The target was the sulfurtransferase TusA from Bacillales.

Target sequence: MNIDLQLDAKGLACPMPIVRTKKAIDTLEAGQILEVTVTDKGSLADIPAWANASKNTILSQEVNGEEITFTIQKG

Starting nanobody, numbered sequentially along the chain: QLQLVESGGGLVQAGGSLRLSCTASGSPYVMGWFRQGPGKEREFVAVIFVSDGSPYYVDSVKGRFTISRDNAKNTLYLQMNSLKSEDTAVYYCAATRSISEELGYWGKGTRVTVSS

Predicted starting complex, target first:
Amino acid sequence: MNIDLQLDAKGLACPMPIVRTKKAIDTLEAGQILEVTVTDKGSLADIPAWANASKNTILSQEVNGEEITFTIQKG
Amino acid sequence: QLQLVESGGGLVQAGGSLRLSCTASGSPYVMGWFRQGPGKEREFVAVIFVSDGSPYYVDSVKGRFTISRDNAKNTLYLQMNSLKSEDTAVYYCAATRSISEELGYWGKGTRVTVSS
């Protein structure tokens, strides 16, 4: 599965990771894949909650040190 | 420049309601509300995207608070219902002018006190 868009949201504090993620995914068509990387620990809860509320699907999330990488499919 | 002026804070009994307003002088891209309670760090409350009116809330206020905007008046609102003592805080309006900027524009704050 190919990533259609990569978003670097490292170093941003809440709510800016969600703000950037929403803007990025709004440029995609249904089924396309966004990869977003953040360092805000609150995003572990916030991005999945936002995705569920906005009808987008979290395909994966990986924690590597301080970085959290989500793969999100546009619904 | 983007200037933000909050109003609507006050003293209210637990279970009561209050509506905050924030008027912007400029063209914000995203607006939101933050709050700082006594002895606590400032925390996110709610944000709204100006382009489509999409809101997002912190879990602790979902179902009780509603963020909205009057585009013609360039005014952000926070309707606070079912208020609790833990909602006591100074509430700040915040905004950015573009997706590439942090929330760099802040109002002076308006105080909300919820008494039991």

Every structure and effect on binding described here was computed, not measured in an experiment.

## Variant 1: position 103

Swapping leucine 103 to isoleucine in the binder's CDR3 loop amounted to a neutral change in predicted binding. Leucine had rested against target Pro15 and Met16, where a loop enters a helix. Isoleucine kept only the Met16 contact, suggesting that this position did not need to reach Pro15. The starting design remained the parent.

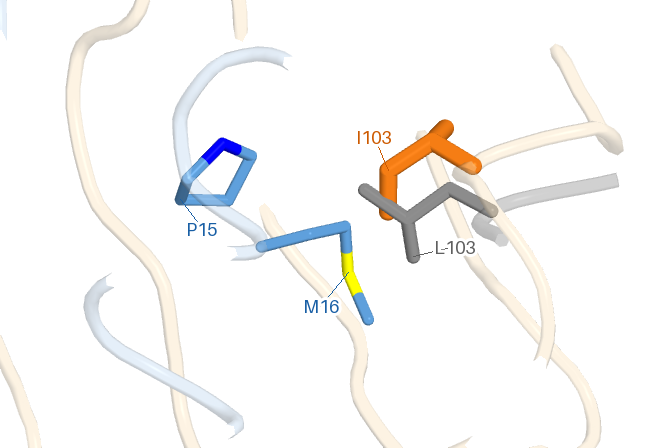
Leucine 103 to isoleucine beside target Pro15 and Met16, with the old side chain gray, the new one orange and target residues blue. Throughout, dashed lines are the polar contacts of just the one model drawn; the discussion ignores those that don't recur across predictions.

## Variant 2: position 103

Changing binder leucine 103 to phenylalanine produced no appreciable shift in predicted binding. The ring met target Pro15 and Met16 just as leucine had, so extra hydrophobic bulk apparently added little here. The swap was not kept.

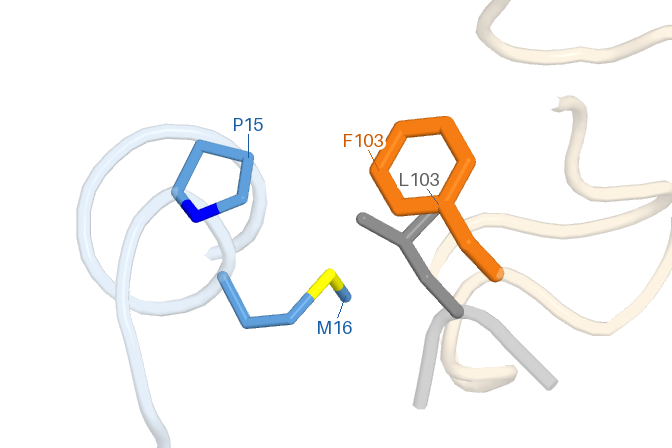
Leucine 103 to phenylalanine, with target Pro15 and Met16.

## Variant 3: position 103

The binder swap of leucine 103 to arginine greatly improved predicted affinity and gave a new parent. Leucine had lain against target Pro15 and Met16, whereas arginine only grazed Ala13 and Met16, and the binder shifted on the target.

In the new pose, binder Tyr29 reached target Val19, binder Phe34 met target Cys14, and binder Phe44 formed a backbone hydrogen bond with target Asp46. Phe44 left target Cys14 and Pro15, and binder Val47 also lost Pro15. The gain probably came from this repositioning, which neither hydrophobic replacement had produced, more than from arginine's own contacts.

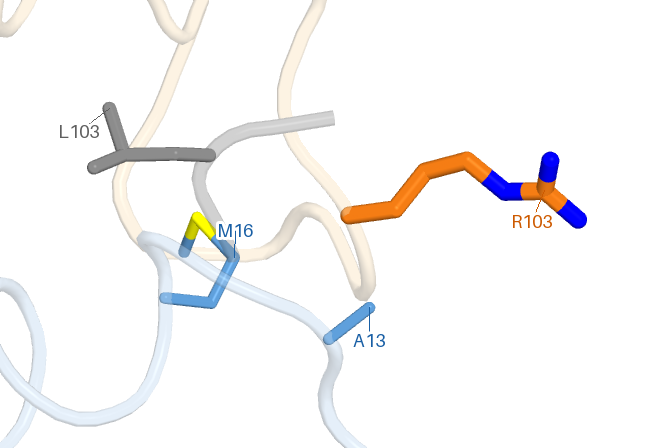
Leucine 103 to arginine near target Ala13 and Met16, with the old binder superimposed on the new pose.

## Variant 4: position 100

Serine 100 to aspartate, in the binder's CDR3, could be regarded as neutral for modelled binding. Both residues hydrogen-bonded to target Arg20 through the backbone, and the added carboxylate formed no salt bridge. Binder Glu101 gained contact with target Met16, but the parent stayed unchanged.

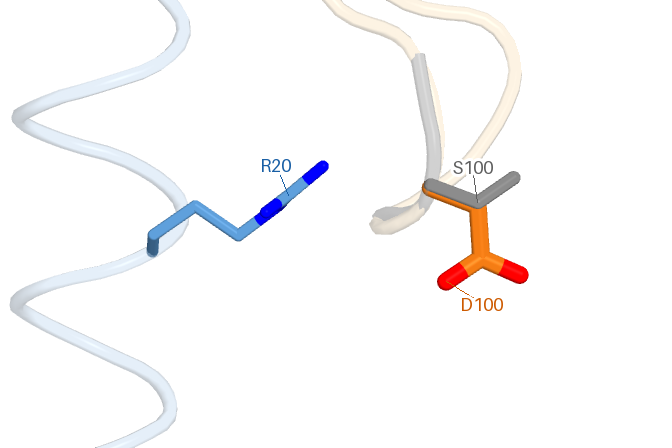
Serine 100 to aspartate, with target Arg20.

## Variant 5: position 99

Shortening binder isoleucine 99 to valine brought no clear change in computed binding. Isoleucine had spanned Val19, Arg20 and Lys23 on the target helix. Valine no longer lay against Arg20 but kept its backbone hydrogen bond to it and the other contacts, while binder Glu101 reached target Met16. The extra methyl group seemed dispensable, and the parent was retained.

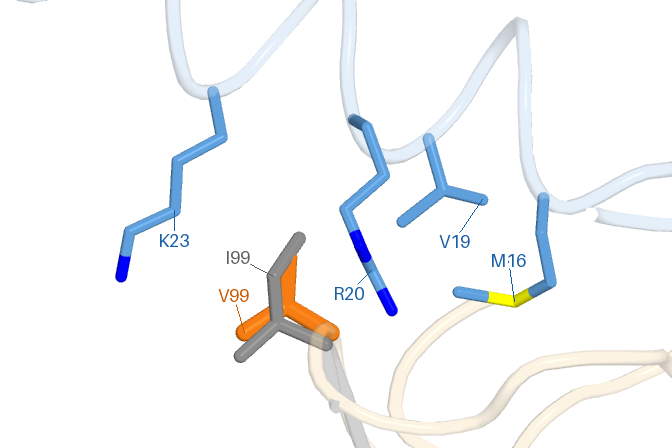
Isoleucine 99 to valine, with target Met16, Val19, Arg20 and Lys23.

## Variant 6: position 30

Valine 30 to phenylalanine, in the binder's CDR1, raised predicted affinity and was carried forward. Valine had touched only target Val19, while the ring extended to Pro15 as well, plausibly covering this nonpolar patch more fully. Binder Phe34, Phe44 and Glu101 also gained contacts with target Ile18, Ala53 and Met16, respectively.

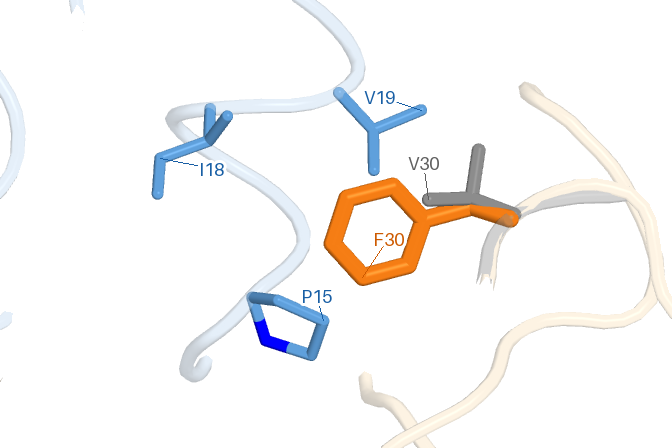
Valine 30 to phenylalanine, with target Pro15, Ile18 and Val19.

## Variant 7: positions 28, 55, 101 and 102

Together, the binder swaps proline 28 to valine, proline 55 to isoleucine, glutamate 101 to tyrosine and glutamate 102 to lysine were an upgrade to predicted binding. All four entered the parent.

Positions 28 and 55 had no persistent target contact before or after. Tyr101 kept the backbone hydrogen bond to target Arg20 but lost Met16. Lys102, like glutamate, lay against target Leu12 and hydrogen-bonded backbone to backbone with Ala13. Binder Thr96 and Ile99 lost target Pro15 and Val19, respectively. These contacts did not explain the gain, and this variant alone could not assign it to any one swap.

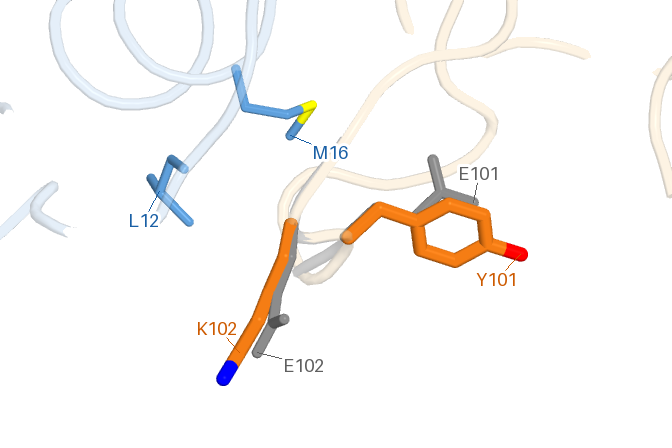
Glutamate 102 to lysine and glutamate 101 to tyrosine, with target Leu12 and Met16.

## Variant 8: position 100

Changing binder serine 100 to tyrosine yielded about the same predicted binding, and the swap was dropped. Tyrosine found no lasting target contact. The backbone hydrogen bonds from binder positions 99 to 101 to target Arg20 disappeared, as did Ile99's packing against it, suggesting that these interactions were not essential.

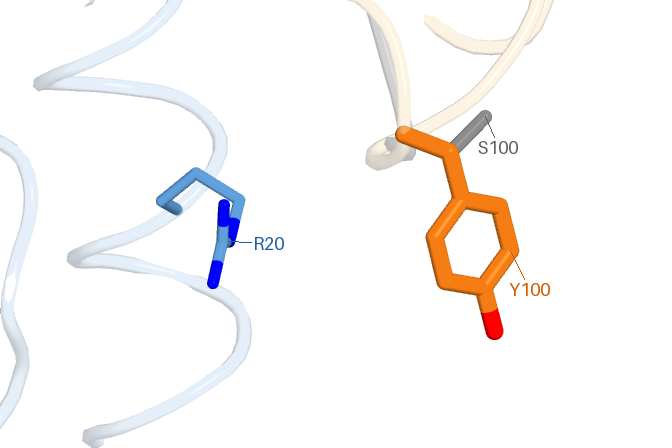
Serine 100 to tyrosine, with target Arg20.

## Variant 9: positions 49, 96, 99 and 102

Combining phenylalanine 49 to tryptophan, threonine 96 to leucine, isoleucine 99 to valine and lysine 102 to aspartate in the binder weakened predicted affinity. The parent was retained.

The larger Trp49 and Leu96 added target Ile18 and Pro15, respectively, to their contacts. However, Val99 merely brushed target Lys23, and Asp102 gave up target Leu12 and Ala13 for a glancing contact with Met16. The CDR3 backbone released target Arg20, and binder Tyr29 lost target Val19. A loosened CDR3 may have outweighed the added hydrophobic contact, although no swap was isolated.

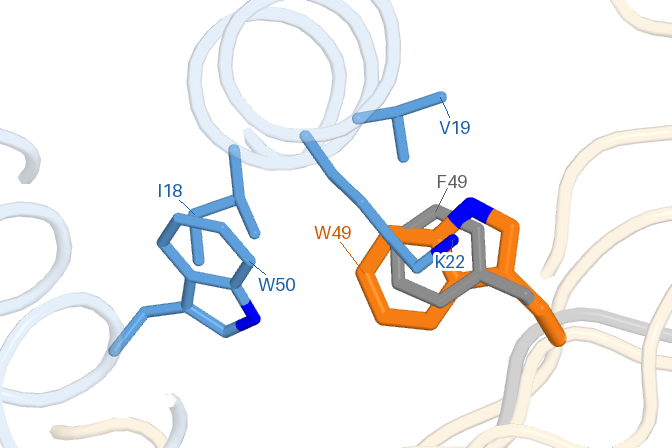
Phenylalanine 49 to tryptophan, with target Ile18, Val19, Lys22 and Trp50.

## Variant 10: position 101

Binder tyrosine 101 to methionine was a neutral swap for predicted binding and was not kept. The flexible side chain reached target Met16 while the backbone bond to Arg20 persisted. Binder Thr96 and Ile99 regained target Pro15 and Val19, but binder Ser100 lost its bond to Arg20. The added nonpolar contact brought no evident net benefit.

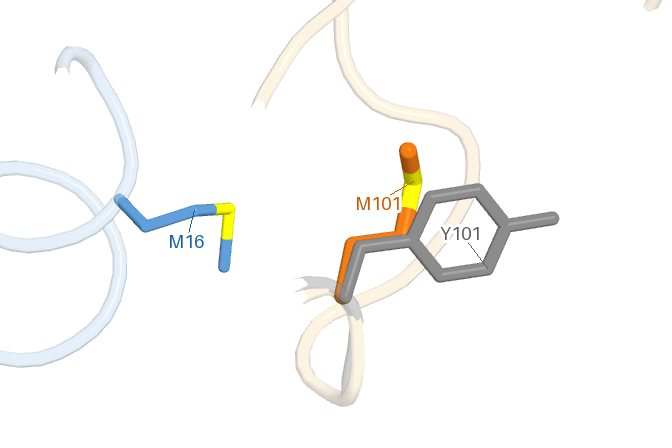
Tyrosine 101 to methionine, with target Met16.

## Variant 11: position 56

Introducing tyrosine 56 to glycine, at the end of the binder's CDR2 region, led to a decline in predicted binding. Tyrosine had bridged target Lys22 on one helix and Trp50, Ala53 and Ser54 on another, whereas glycine scarcely reached Ala53. Losing this broad aromatic surface was the likely cause, and the parent kept Tyr56.

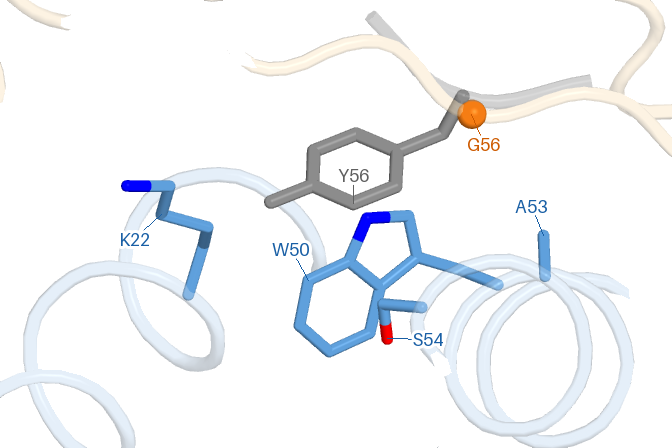
Tyrosine 56 to glycine, with target Lys22, Trp50, Ala53 and Ser54.

## Variant 12: position 52

Aspartate 52 to leucine, in the binder's CDR2, left predicted affinity essentially as it was. Aspartate had formed a salt bridge with target Lys22 while sitting near the like-charged Asp26. Leucine only skimmed both, and binder Tyr56 gained a hydrogen bond to Lys22. That bond and the relief of repulsion may have offset the lost attraction. The parent was unchanged.

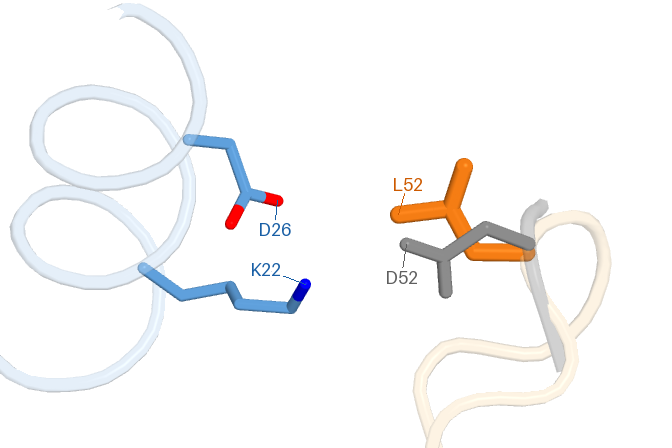
Aspartate 52 to leucine, with target Lys22 and Asp26.

## Variant 13: position 102

Reverting binder lysine 102 to glutamate was a downgrade to modelled binding, so lysine stayed. Close contact with target Leu12 and the backbone bond to Ala13 gave way to faint contacts with those residues and Met16. Binder Tyr101 lost its bond to target Arg20, although binder Ile99 regained target Val19.

This suggested that lysine had contributed to the gain in variant 7. Glutamate had held the Ala13 bond in the earlier parent, however, so its effect probably depended on the surrounding sequence as well as on charge.

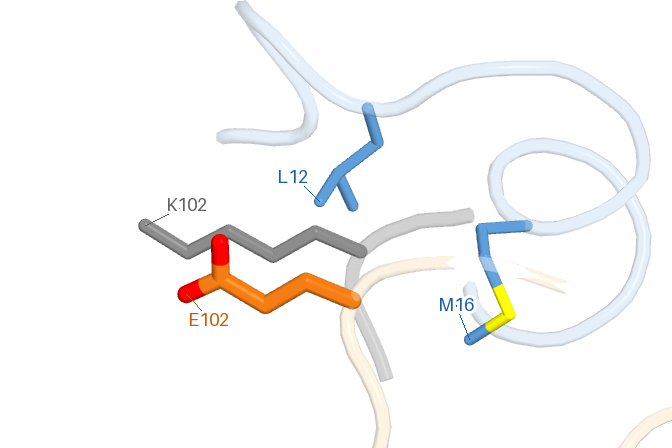
Lysine 102 to glutamate, with target Leu12 and Met16.

## Variant 14: position 99

Changing binder isoleucine 99 to leucine gave no notable shift in predicted binding, and the parent stood. Leucine kept the contact with target Lys23 and the backbone bond to Arg20 but no longer rested against Arg20. Binder Ser100 and Tyr101 lost their bonds to that arginine, again suggesting tolerance along this stretch.

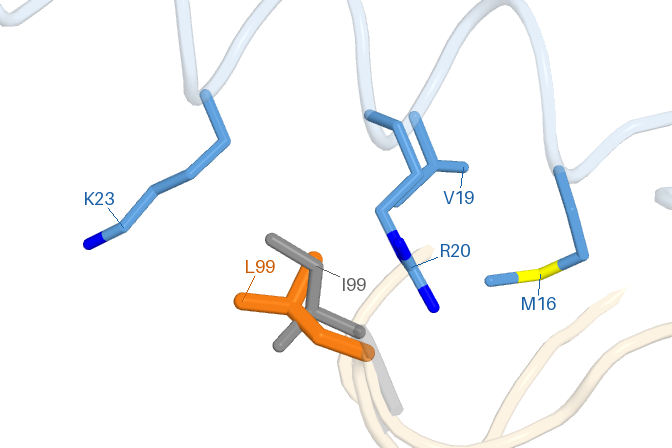
Isoleucine 99 to leucine, with target Met16, Val19, Arg20 and Lys23.

## Variant 15: positions 30, 96, 100 and 102

The binder swaps phenylalanine 30 to valine, threonine 96 to isoleucine, serine 100 to aspartate and lysine 102 to aspartate together greatly weakened predicted affinity. None was kept.

Val30 lost target Pro15, Asp102 lost the backbone bond to target Ala13, and binder positions 100 and 101 released target Arg20. Asp102 still touched target Leu12 and formed a salt bridge with Arg20, while binder Ile96 and Phe44 gained target Pro15 and Ile18, respectively. These additions did not compensate. Earlier single swaps pointed to positions 30 and 102 as likely contributors, though their shares could not be separated.

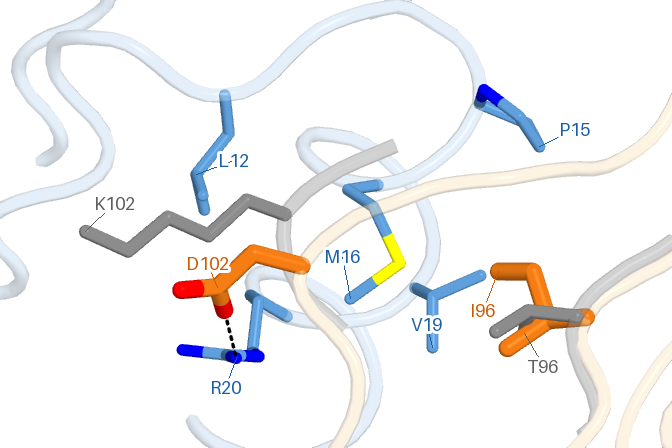
Lysine 102 to aspartate and threonine 96 to isoleucine, with target Leu12, Pro15, Met16, Val19 and Arg20.

## Variant 16: positions 28, 30, 49 and 53

Valine 28 to glycine, phenylalanine 30 to valine, phenylalanine 49 to tryptophan and glycine 53 to aspartate in the binder amounted to a setback for computed binding. The parent was retained.

Positions 28 and 53 remained without stable target contacts, and Trp49 met target Val19 and Lys22 as phenylalanine had. Binder Phe44 and Ile99 gained target Ile18 and Val19, and binder Asp52 no longer lay near target Asp26. Val30 again lost target Pro15, a plausible cause given variant 6, but the other swaps could not be excluded.

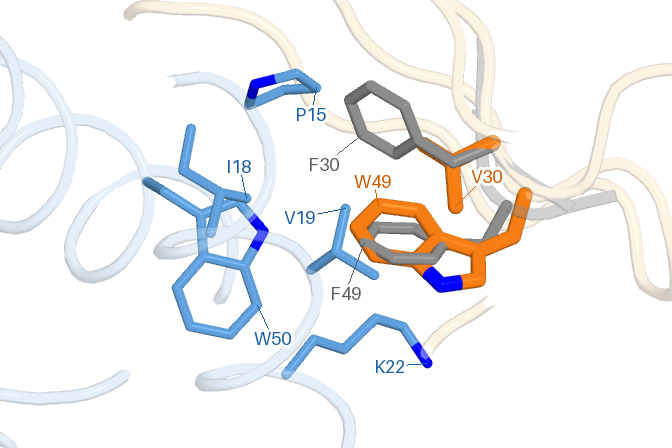
Phenylalanine 49 to tryptophan and phenylalanine 30 to valine, with target Pro15, Ile18, Val19, Lys22 and Trp50.

## Variant 17: position 101

Introducing tyrosine 101 to aspartate in the binder produced no real change in predicted binding. Aspartate touched target Met16, while its backbone bond to target Arg20 and that of binder Ser100 were lost. In possible compensation, binder Gly104 bonded backbone to backbone with target Cys14, and binder Thr96 and Ile99 regained target Pro15 and Val19. The swap was not adopted.

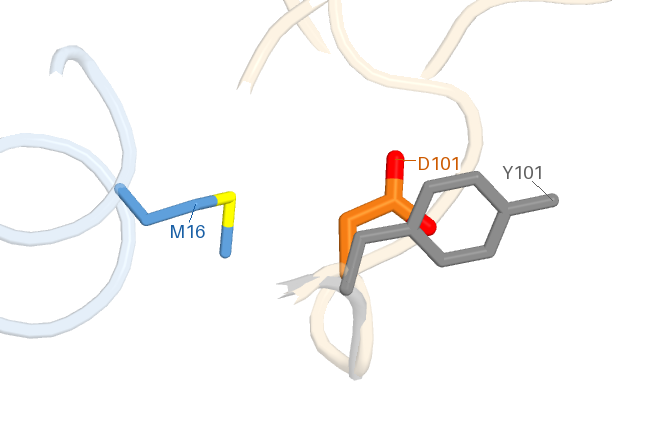
Tyrosine 101 to aspartate, with target Met16.

## Final design and target preferences

Variant 7 was the best design overall, with far better predicted binding than the start and a confidently modelled interface. It carried proline 28 to valine, valine 30 to phenylalanine, proline 55 to isoleucine, glutamate 101 to tyrosine, glutamate 102 to lysine and leucine 103 to arginine.

Final sequence: QLQLVESGGGLVQAGGSLRLSCTASGSVYFMGWFRQGPGKEREFVAVIFVSDGSIYYVDSVKGRFTISRDNAKNTLYLQMNSLKSEDTAVYYCAATRSISYKRGYWGKGTRVTVSS

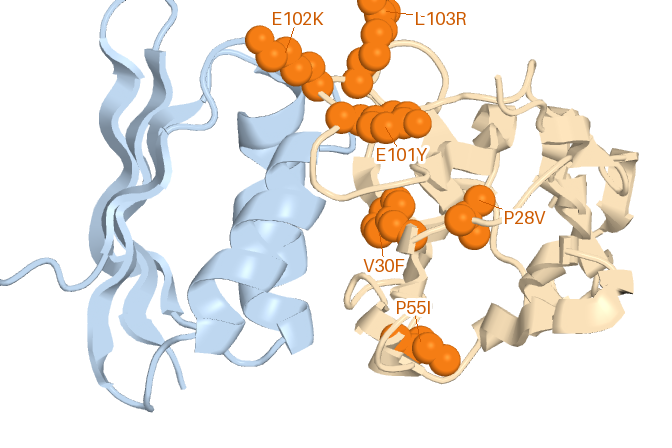
The final complex, with the target pale blue, the binder pale orange and side chains that differ from the start as orange spheres.

The predictions favored aromatic coverage of the target's nonpolar surface, most clearly by binder Phe30 over target Pro15 and Val19 and by binder Tyr56 across the two helices. Binder Tyr29, Phe34, Phe44, Phe49 and Trp106 extended this coverage but were not tested individually. In CDR3, the predictions preferred arginine to hydrophobic residues at 103, apparently for the pose it brought, and lysine at 102 beside target Leu12 and Ala13.

Binder positions 52 and 99 to 101 tolerated every single swap tried, and added contacts or salt bridges did not reliably improve predicted binding. The changes to avoid were small side chains at 30 or 56 and an acidic residue at 102.